Student: The target is a DUF6378 domain-containing protein, with this sequence: MSQDILEEAAEILNGDRREAYGGVKQSFSNLSRMWTLILGHDVTPSQVCLCMIGLKITREINCHKRDNLVDLAGYSKLLSMLEGDEDIPHVGPATTEDRNT

The starting minibinder is: MSRFALMMRLAERQLAGDPLVDADEIYKVAAEIISERTGVPVAEVAAEFRRLFPGGSPDEAFDAAREYLRRQ

In silico complex, binder last:
């Protein structure tokens, strides 16, 4: 039975890597510090994630692959984690509470 | 290796489940980056990193690279 891309992205994120959420923050911190050394300009962990999103968009424009969309969904969740968002329990239809960001 | 290729290689290895977290490896990669930026041979950069910050943590490796650049 096939999964949709949101379920597949969630499985990749929720495996052993989700249990190491602090480890995800630390590894993206290491990566952004490496990128800072390479570029000579401060780069944050969230900026690294945004660049990876941009790369996947470019690859999808060149040739559609389902895995690009799975990755984009996964990167969106990772960005939320890096920004410090809290998971909000879903209790009904979507609300408008985040319209100003 | 170009700067872009190195940036992407590090990011892609992390997403494949092999993030750069080992301090000795971080010292080595940081020395390679600084060597390319400064033209100093990598072995000389690596030796100076360990002289500046001989510890075994990722933070010390990054501190060594920052201090090296500050002195340039």
């Amino acid at each position: 039975m096939s999964q949709d891309i949101l379920e597949e992205a969630a499985e990749i994120l929720n495996g052993d890597r989700r249990e190491a959420y602090g480890g995800v923050k630390q590894s993206f911190s290491n990566l952004s510090r490496m990128w800072t050394l390479i570029l000579g300009h401060d780069v944050t962990p969230s900026q690294v994630c945004l660049c990876m999103i941009g790369l996947k968009i470019t690859r999808e424009i060149n040739c559609h692959k389902r895995d690009n969309l799975v990755d984009l969904a996964g990167y969106s969740k990772l960005l939320s984690m890096l920004e410090g968002d809290e998971d909000i329990p879903h209790v009904g239809p979507a609300t408008t509470e985040d319209r100003n960001t | 290796m170009s700067r872009f290729a190195l940036m992407m290689r590090l990011a892609e290895r992390q997403l494949a489940g092999d993030p750069l977290v080992d301090a000795d490896e971080i010292y080595k990669v940081a020395a390679e980056i600084i060597s390319e930026r400064t033209g100093v041979p990598v072995a000389e950069v690596a030796a100076e990193f360990r002289r500046l910050f001989p510890g075994g943590s990722p933070d010390e490796a990054f501190d060594a690279a920052r201090e090296y650049l500050r002195r340039q």

Tutor: All the structures and changes in binding here are predicted, and none is measured.

Student: What does L15E do in the binder's first helix?

Tutor: Leu15 rests against the target's Met52 and Tyr75. With glutamate, predicted affinity rises, and this becomes the working design. The binder shifts, and Glu15 keeps the Met52 contact while forming a salt bridge with Lys56 and a hydrogen bond to Tyr75. These polar partners probably outweigh repulsion from the target's nearby Asp71.

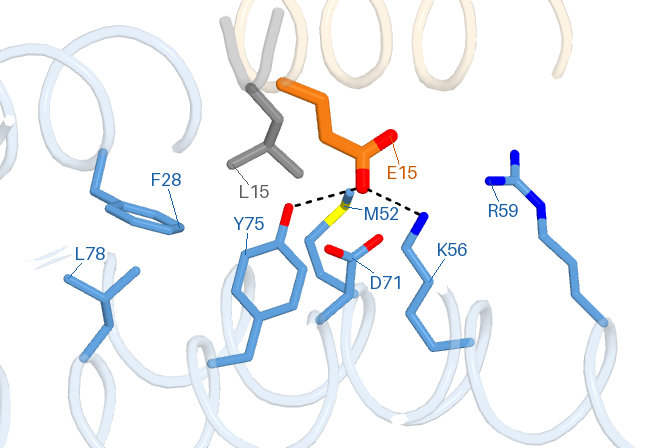
L15E near the target's Met52, Lys56, Asp71 and Tyr75, with the old side chain gray, the new one orange and target residues blue. These views use one predicted model apiece and draw its polar contacts as dashes; the description keeps to bonds found in a majority of the models.

Student: And P58E, in helix 4?

Tutor: Pro58 makes a backbone hydrogen bond with the target's Arg33. Predicted affinity holds about level, so proline stays. Glu58 only grazes Arg33, so its charge apparently adds little.

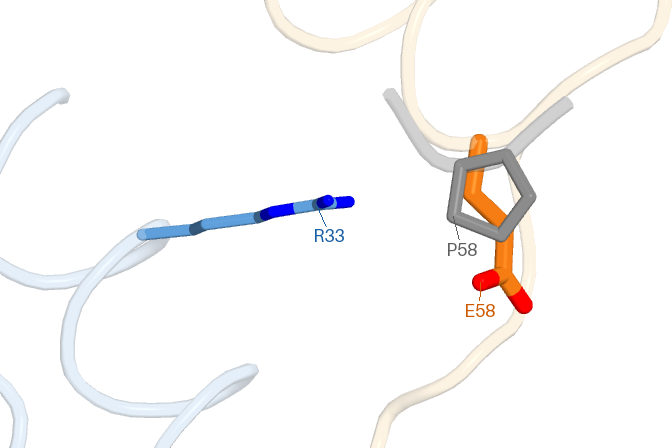
P58E beside the target's Arg33.

Student: What about F62E, on the same helix?

Tutor: Phe62 lies against the target's Arg33, Thr36 and Leu37. The mutant is less likely to bind, by the model. Glu62 forms a salt bridge with Arg33 but leaves the other two, suggesting that the charge cannot replace the ring's packing.

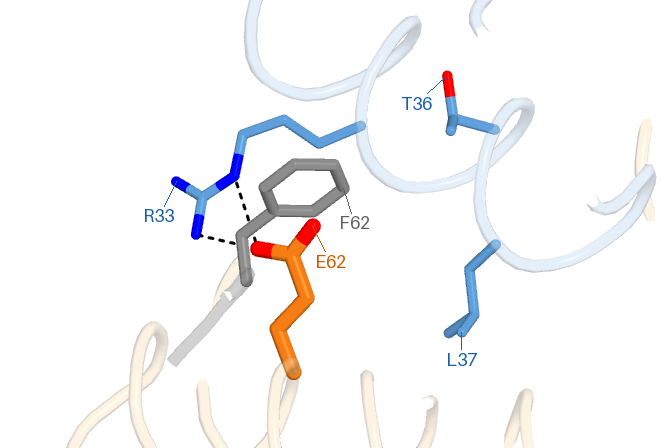
F62E with the target's Arg33, Thr36 and Leu37.

Student: Suppose R3H comes with V29A?

Tutor: Arg3 touches the target's Ile38, and Val29, in helix 2, meets Met34, Leu37 and Ile38. Predicted affinity is essentially unchanged, and neither is kept. His3 still reaches Ile38, while Ala29 just brushes Met34. New contacts from the binder's Phe62 may compensate.

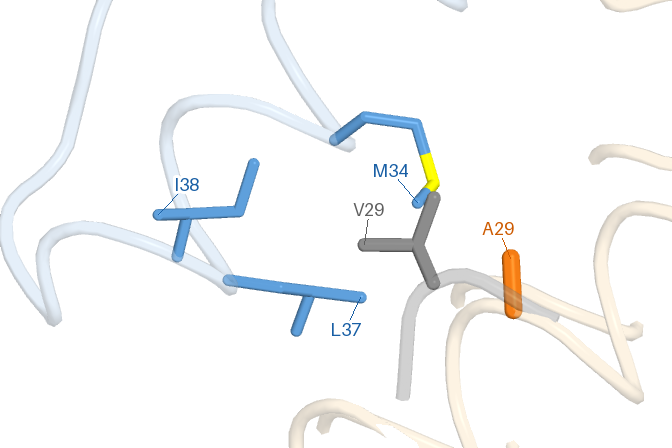
V29A facing the target's Met34, Leu37 and Ile38.

Student: How does L6F fare alongside F62I?

Tutor: Leu6 sits against the target's Ile38, and Phe62 covers Arg33, Thr36 and Leu37. Predicted affinity falls sharply. No reliable bound arrangement emerges, so there are no contacts to show which substitution is responsible.

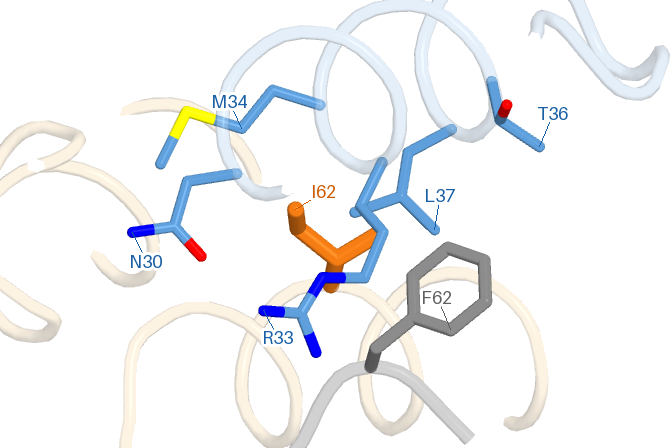
F62I, laid onto the earlier design's pose, near the target's Arg33, Thr36 and Leu37.

Student: What about L10V with E12Q, both in helix 1?

Tutor: Leu10 contacts the target's Met34, while Glu12 hardly reaches Arg59. This pair is far less likely to bind, by the model. Val10 touches Leu31 and Met34, Gln12 has no stable partner, and the binder's loop loses backbone hydrogen bonds to the target's Asn30. Altered packing or lost charge could be the cause.

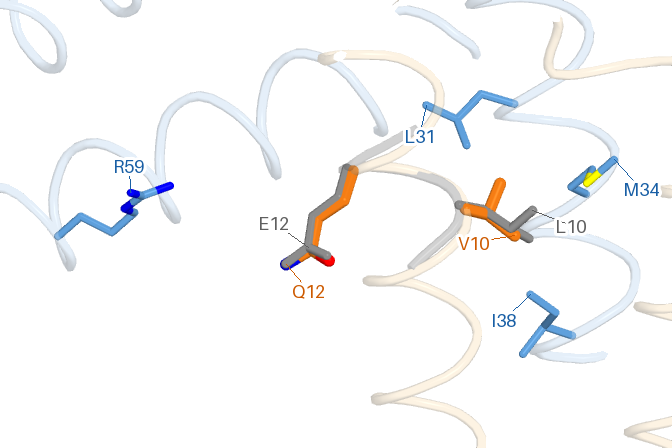
L10V and E12Q with the target's Leu31, Met34 and Arg59.

Student: And L20G, in the loop after helix 1?

Tutor: Leu20 touches the target's Leu31 and hydrogen-bonds to Asn30 through the backbone. Predicted affinity falls. Gly20 holds neither contact, probably because it has no side chain and loosens the loop.

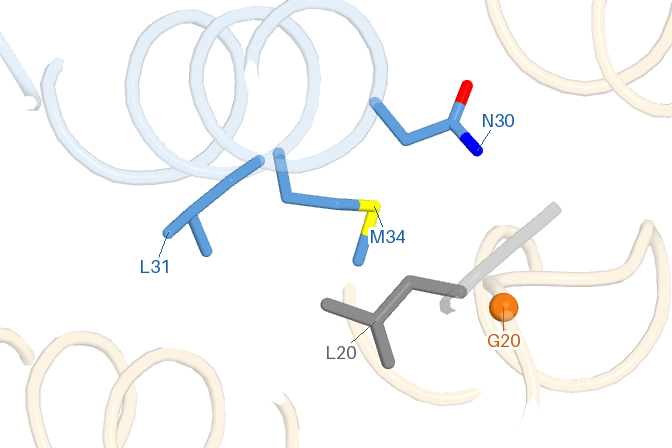
L20G near the target's Asn30, Leu31 and Met34.

Student: What happens with D59W in helix 4?

Tutor: Asp59 forms a salt bridge with the target's Arg33. The fall in predicted affinity is large. Trp59 lies against Asn30, Arg33 and Met34, but the salt bridge is gone, as are the loop's hydrogen bonds to Asn30. The bulky ring may disturb that polar network.

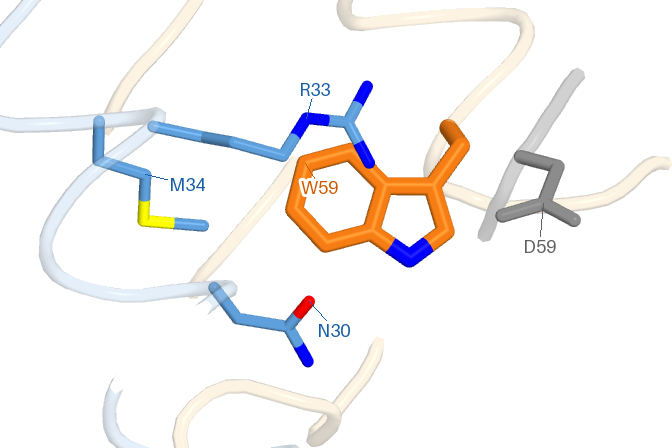
D59W with the target's Asn30, Arg33 and Met34, the old binder laid onto the new pose.

Student: How about F62V?

Tutor: This replaces the ring lying across the target's Arg33, Thr36 and Leu37. By the model, the mutant is less likely to bind. Val62 is nonpolar but reaches only Arg33, as glutamate does, so size and shape seem to matter here.

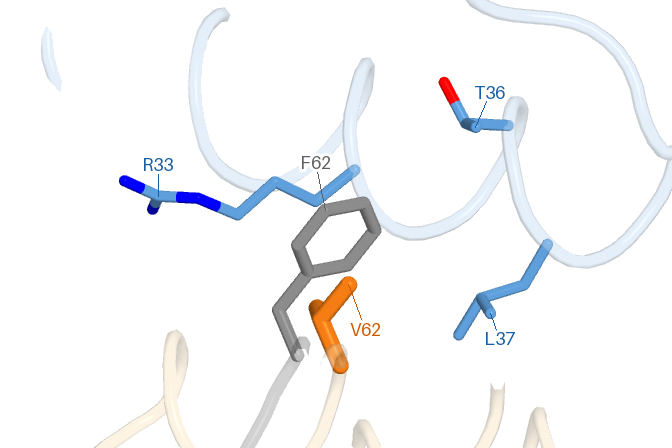
F62V opposite the target's Arg33, Thr36 and Leu37.

Student: And L10N?

Tutor: Leu10 is a partner of the target's Met34. Predicted affinity falls steeply, and the model finds no convincing placement for the binder. A polar amide is probably costly to bury against this hydrophobic surface.

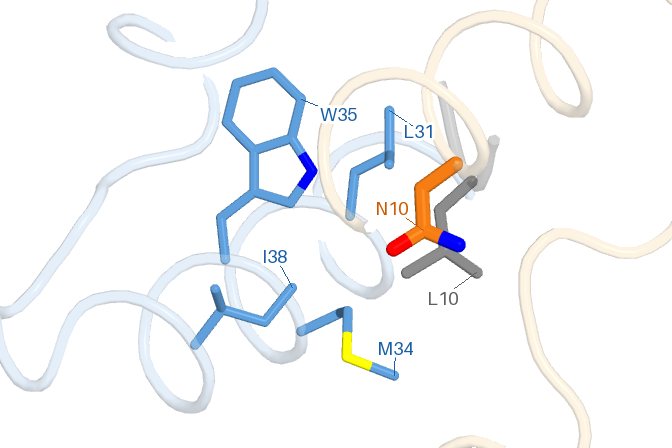
L10N near the target's Leu31, Met34, Trp35 and Ile38.

Student: What if Q14R is paired with F62I?

Tutor: Gln14, in helix 1, meets the target's Ser27, Phe28 and Leu31, and Phe62 spans Arg33, Thr36 and Leu37. Predicted affinity falls. Arg14 keeps its neighbors and hydrogen-bonds to Ser27, while Ile62 retains only Arg33. That echoes the other replacements at 62, though arginine could also contribute.

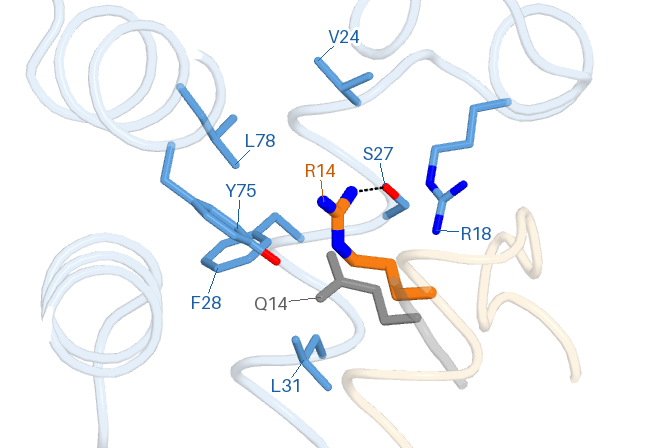
Q14R by the target's Ser27, Phe28 and Leu31.

Student: What does E25F do in helix 2?

Tutor: Glu25 only skims the target's Met34. The mutant is about as likely to bind, by the model, and is not adopted. Phe25 settles against Met34, but the binder's Val29 loses Leu37 and Ile38, which may cancel the gain.

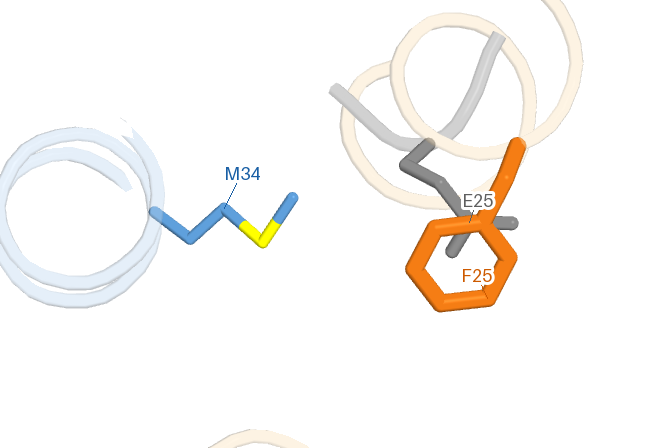
E25F next to the target's Met34.

Student: And Q14F?

Tutor: Gln14 lies against the target's Ser27, Phe28 and Leu31. Predicted affinity rises, so Phe14 joins Glu15 in the working design. It keeps those contacts and adds packing and a backbone hydrogen bond with the target's Arg18, while Glu15 gains a salt bridge to Arg59. A ring plausibly suits the nonpolar Phe28 and Leu31 better than an amide does.

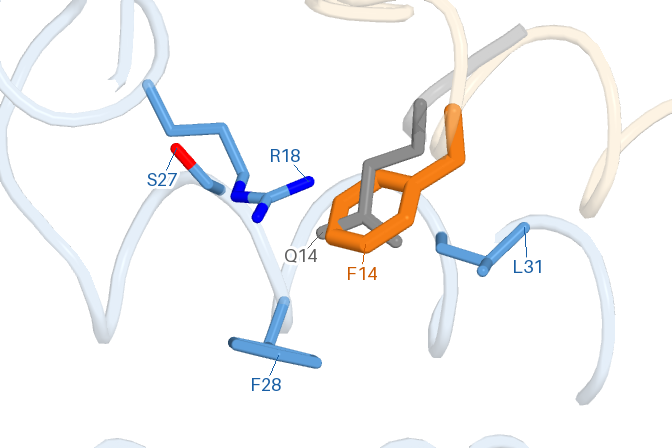
Q14F among the target's Arg18, Ser27, Phe28 and Leu31.

Student: What about F14Q together with E15F?

Tutor: Phe14 holds the contacts just described, and Glu15 pairs with the target's Lys56, Arg59 and Tyr75. The model makes this mutant far less likely to bind. The binder shifts, Gln14 touches only Ser27 and Leu31, and Phe15 meets Ile12, Leu13, Gly74, Tyr75 and Leu78. Undoing Q14F and removing Glu15's salt bridges probably both cost something.

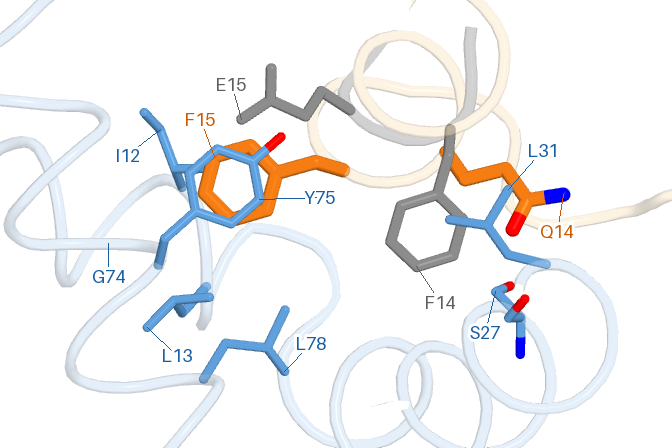
E15F and F14Q with the target's Ile12, Ser27, Leu31 and Tyr75, the old binder laid onto the new pose.

Student: How does L69M fare in helix 4?

Tutor: Leu69 touches the target's Leu37. Predicted affinity falls. Met69 still reaches it, but the binder's Val29 and Ile33 no longer do, and its Arg66 loses a salt bridge to the target's Asp42. Branched leucine may support this cluster better than flexible methionine.

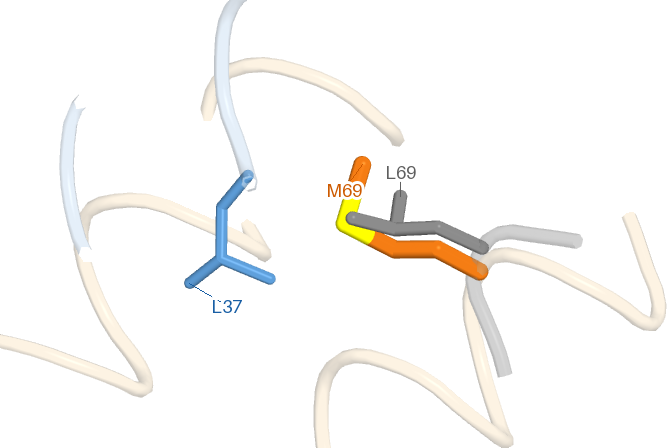
L69M beside the target's Leu37.

Student: And P19G, in the first loop?

Tutor: Pro19 rests on the target's Tyr21 and makes a backbone hydrogen bond to Asn30. With glycine, the design is less likely to bind, by the model. Gly19 has only a faint contact with Asn30, suggesting that proline's rigidity helps position the loop.

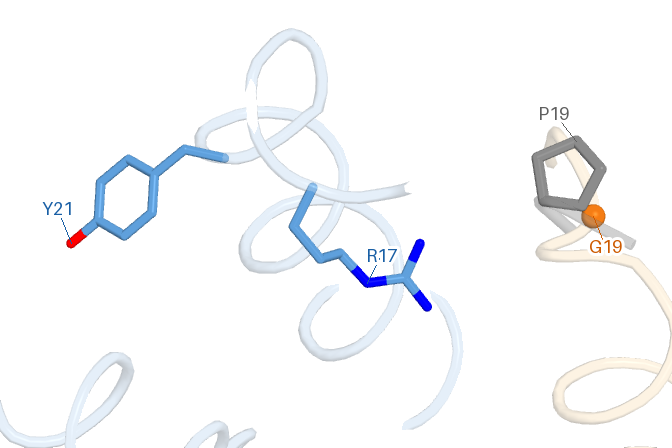
P19G near the target's Arg17 and Tyr21.

Student: What about G17Y, in the same loop?

Tutor: Gly17 scarcely touches the target's Arg17. Predicted affinity falls a long way. Tyr17 finds no lasting partner, the binder shifts, and helix 1 loses contacts with the target's Trp35 and Ile38. The turn may need a backbone shape that glycine adopts more easily.

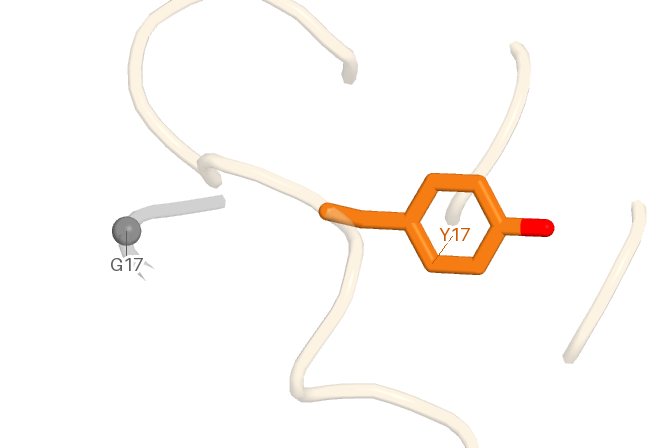
G17Y, with the old binder laid onto the new pose and no target residue close enough to draw.

Student: What does I33E do in helix 2?

Tutor: Ile33 nestles against the target's Leu37 and Ile38. The mutant is much less likely to bind, by the model. Glu33 makes little contact with either, presumably because they offer nothing to balance its charge.

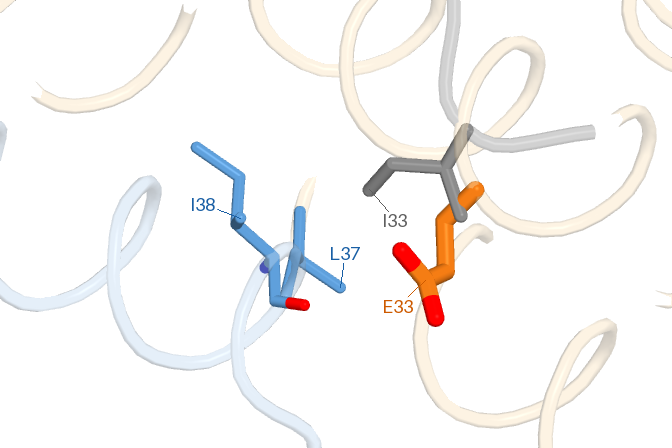
I33E facing the target's Leu37 and Ile38.

Student: And V21Y with I33V?

Tutor: Val21, in the first loop, just brushes the target's Asn30, and Ile33 meets Leu37 and Ile38. Predicted affinity rises, and both substitutions are kept. The binder's Tyr21 lies against Asn30 and Arg33, while Val33 stays nonpolar and retains Ile38. The ring's added surface may help, but neither substitution is tested alone.

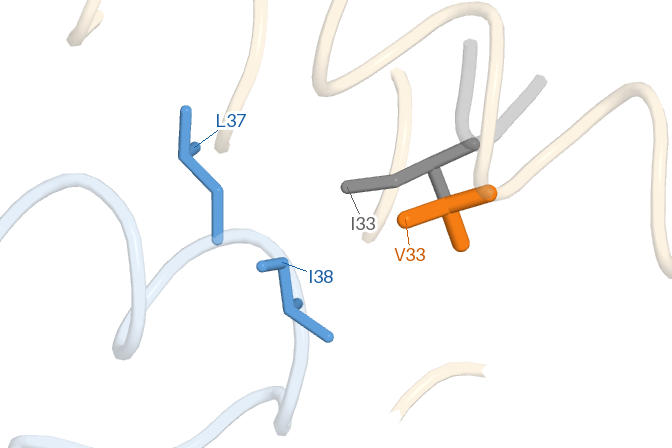
I33V by the target's Leu37 and Ile38.

Student: Which design comes out best overall?

Tutor: The one carrying L15E, Q14F, V21Y and I33V. Its predicted affinity is far above the start's, and its interface is modelled with confidence. Its sequence is: MSRFALMMRLAERFEAGDPLYDADEIYKVAAEVISERTGVPVAEVAAEFRRLFPGGSPDEAFDAAREYLRRQ

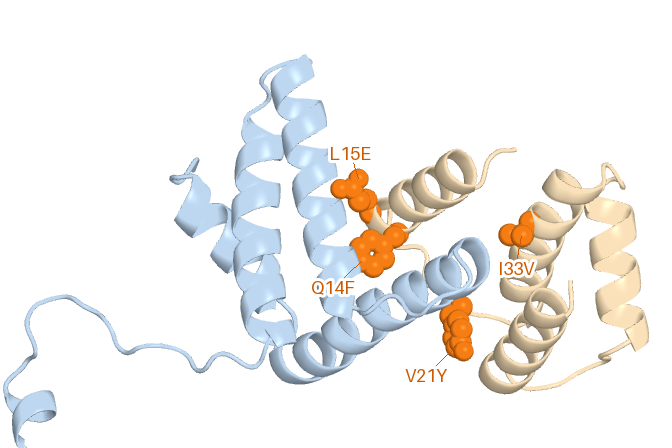
The final complex, with the target pale blue, the binder pale orange and side chains that differ from the start as orange spheres.

Student: So what does this target want from a binder?

Tutor: The predictions favor nonpolar cover for the target's Met34, Trp35, Leu37 and Ile38, supplied by binder residues such as Leu6, Met7, Leu10, Val33 and Leu69. They favor phenylalanine at binder position 14, against Phe28 and Leu31, and at 62, across Arg33, Thr36 and Leu37. Acids suit position 15, facing Lys56 and Arg59, and position 59, near Arg33. In the binder's loop, they favor keeping Gly17, Pro19 and Leu20, with tyrosine at 21 a possible help.

They argue against polar side chains at binder positions 10 and 33, smaller ones at 62, bulky rings at 17 or 59, and glycine at 19 or 20.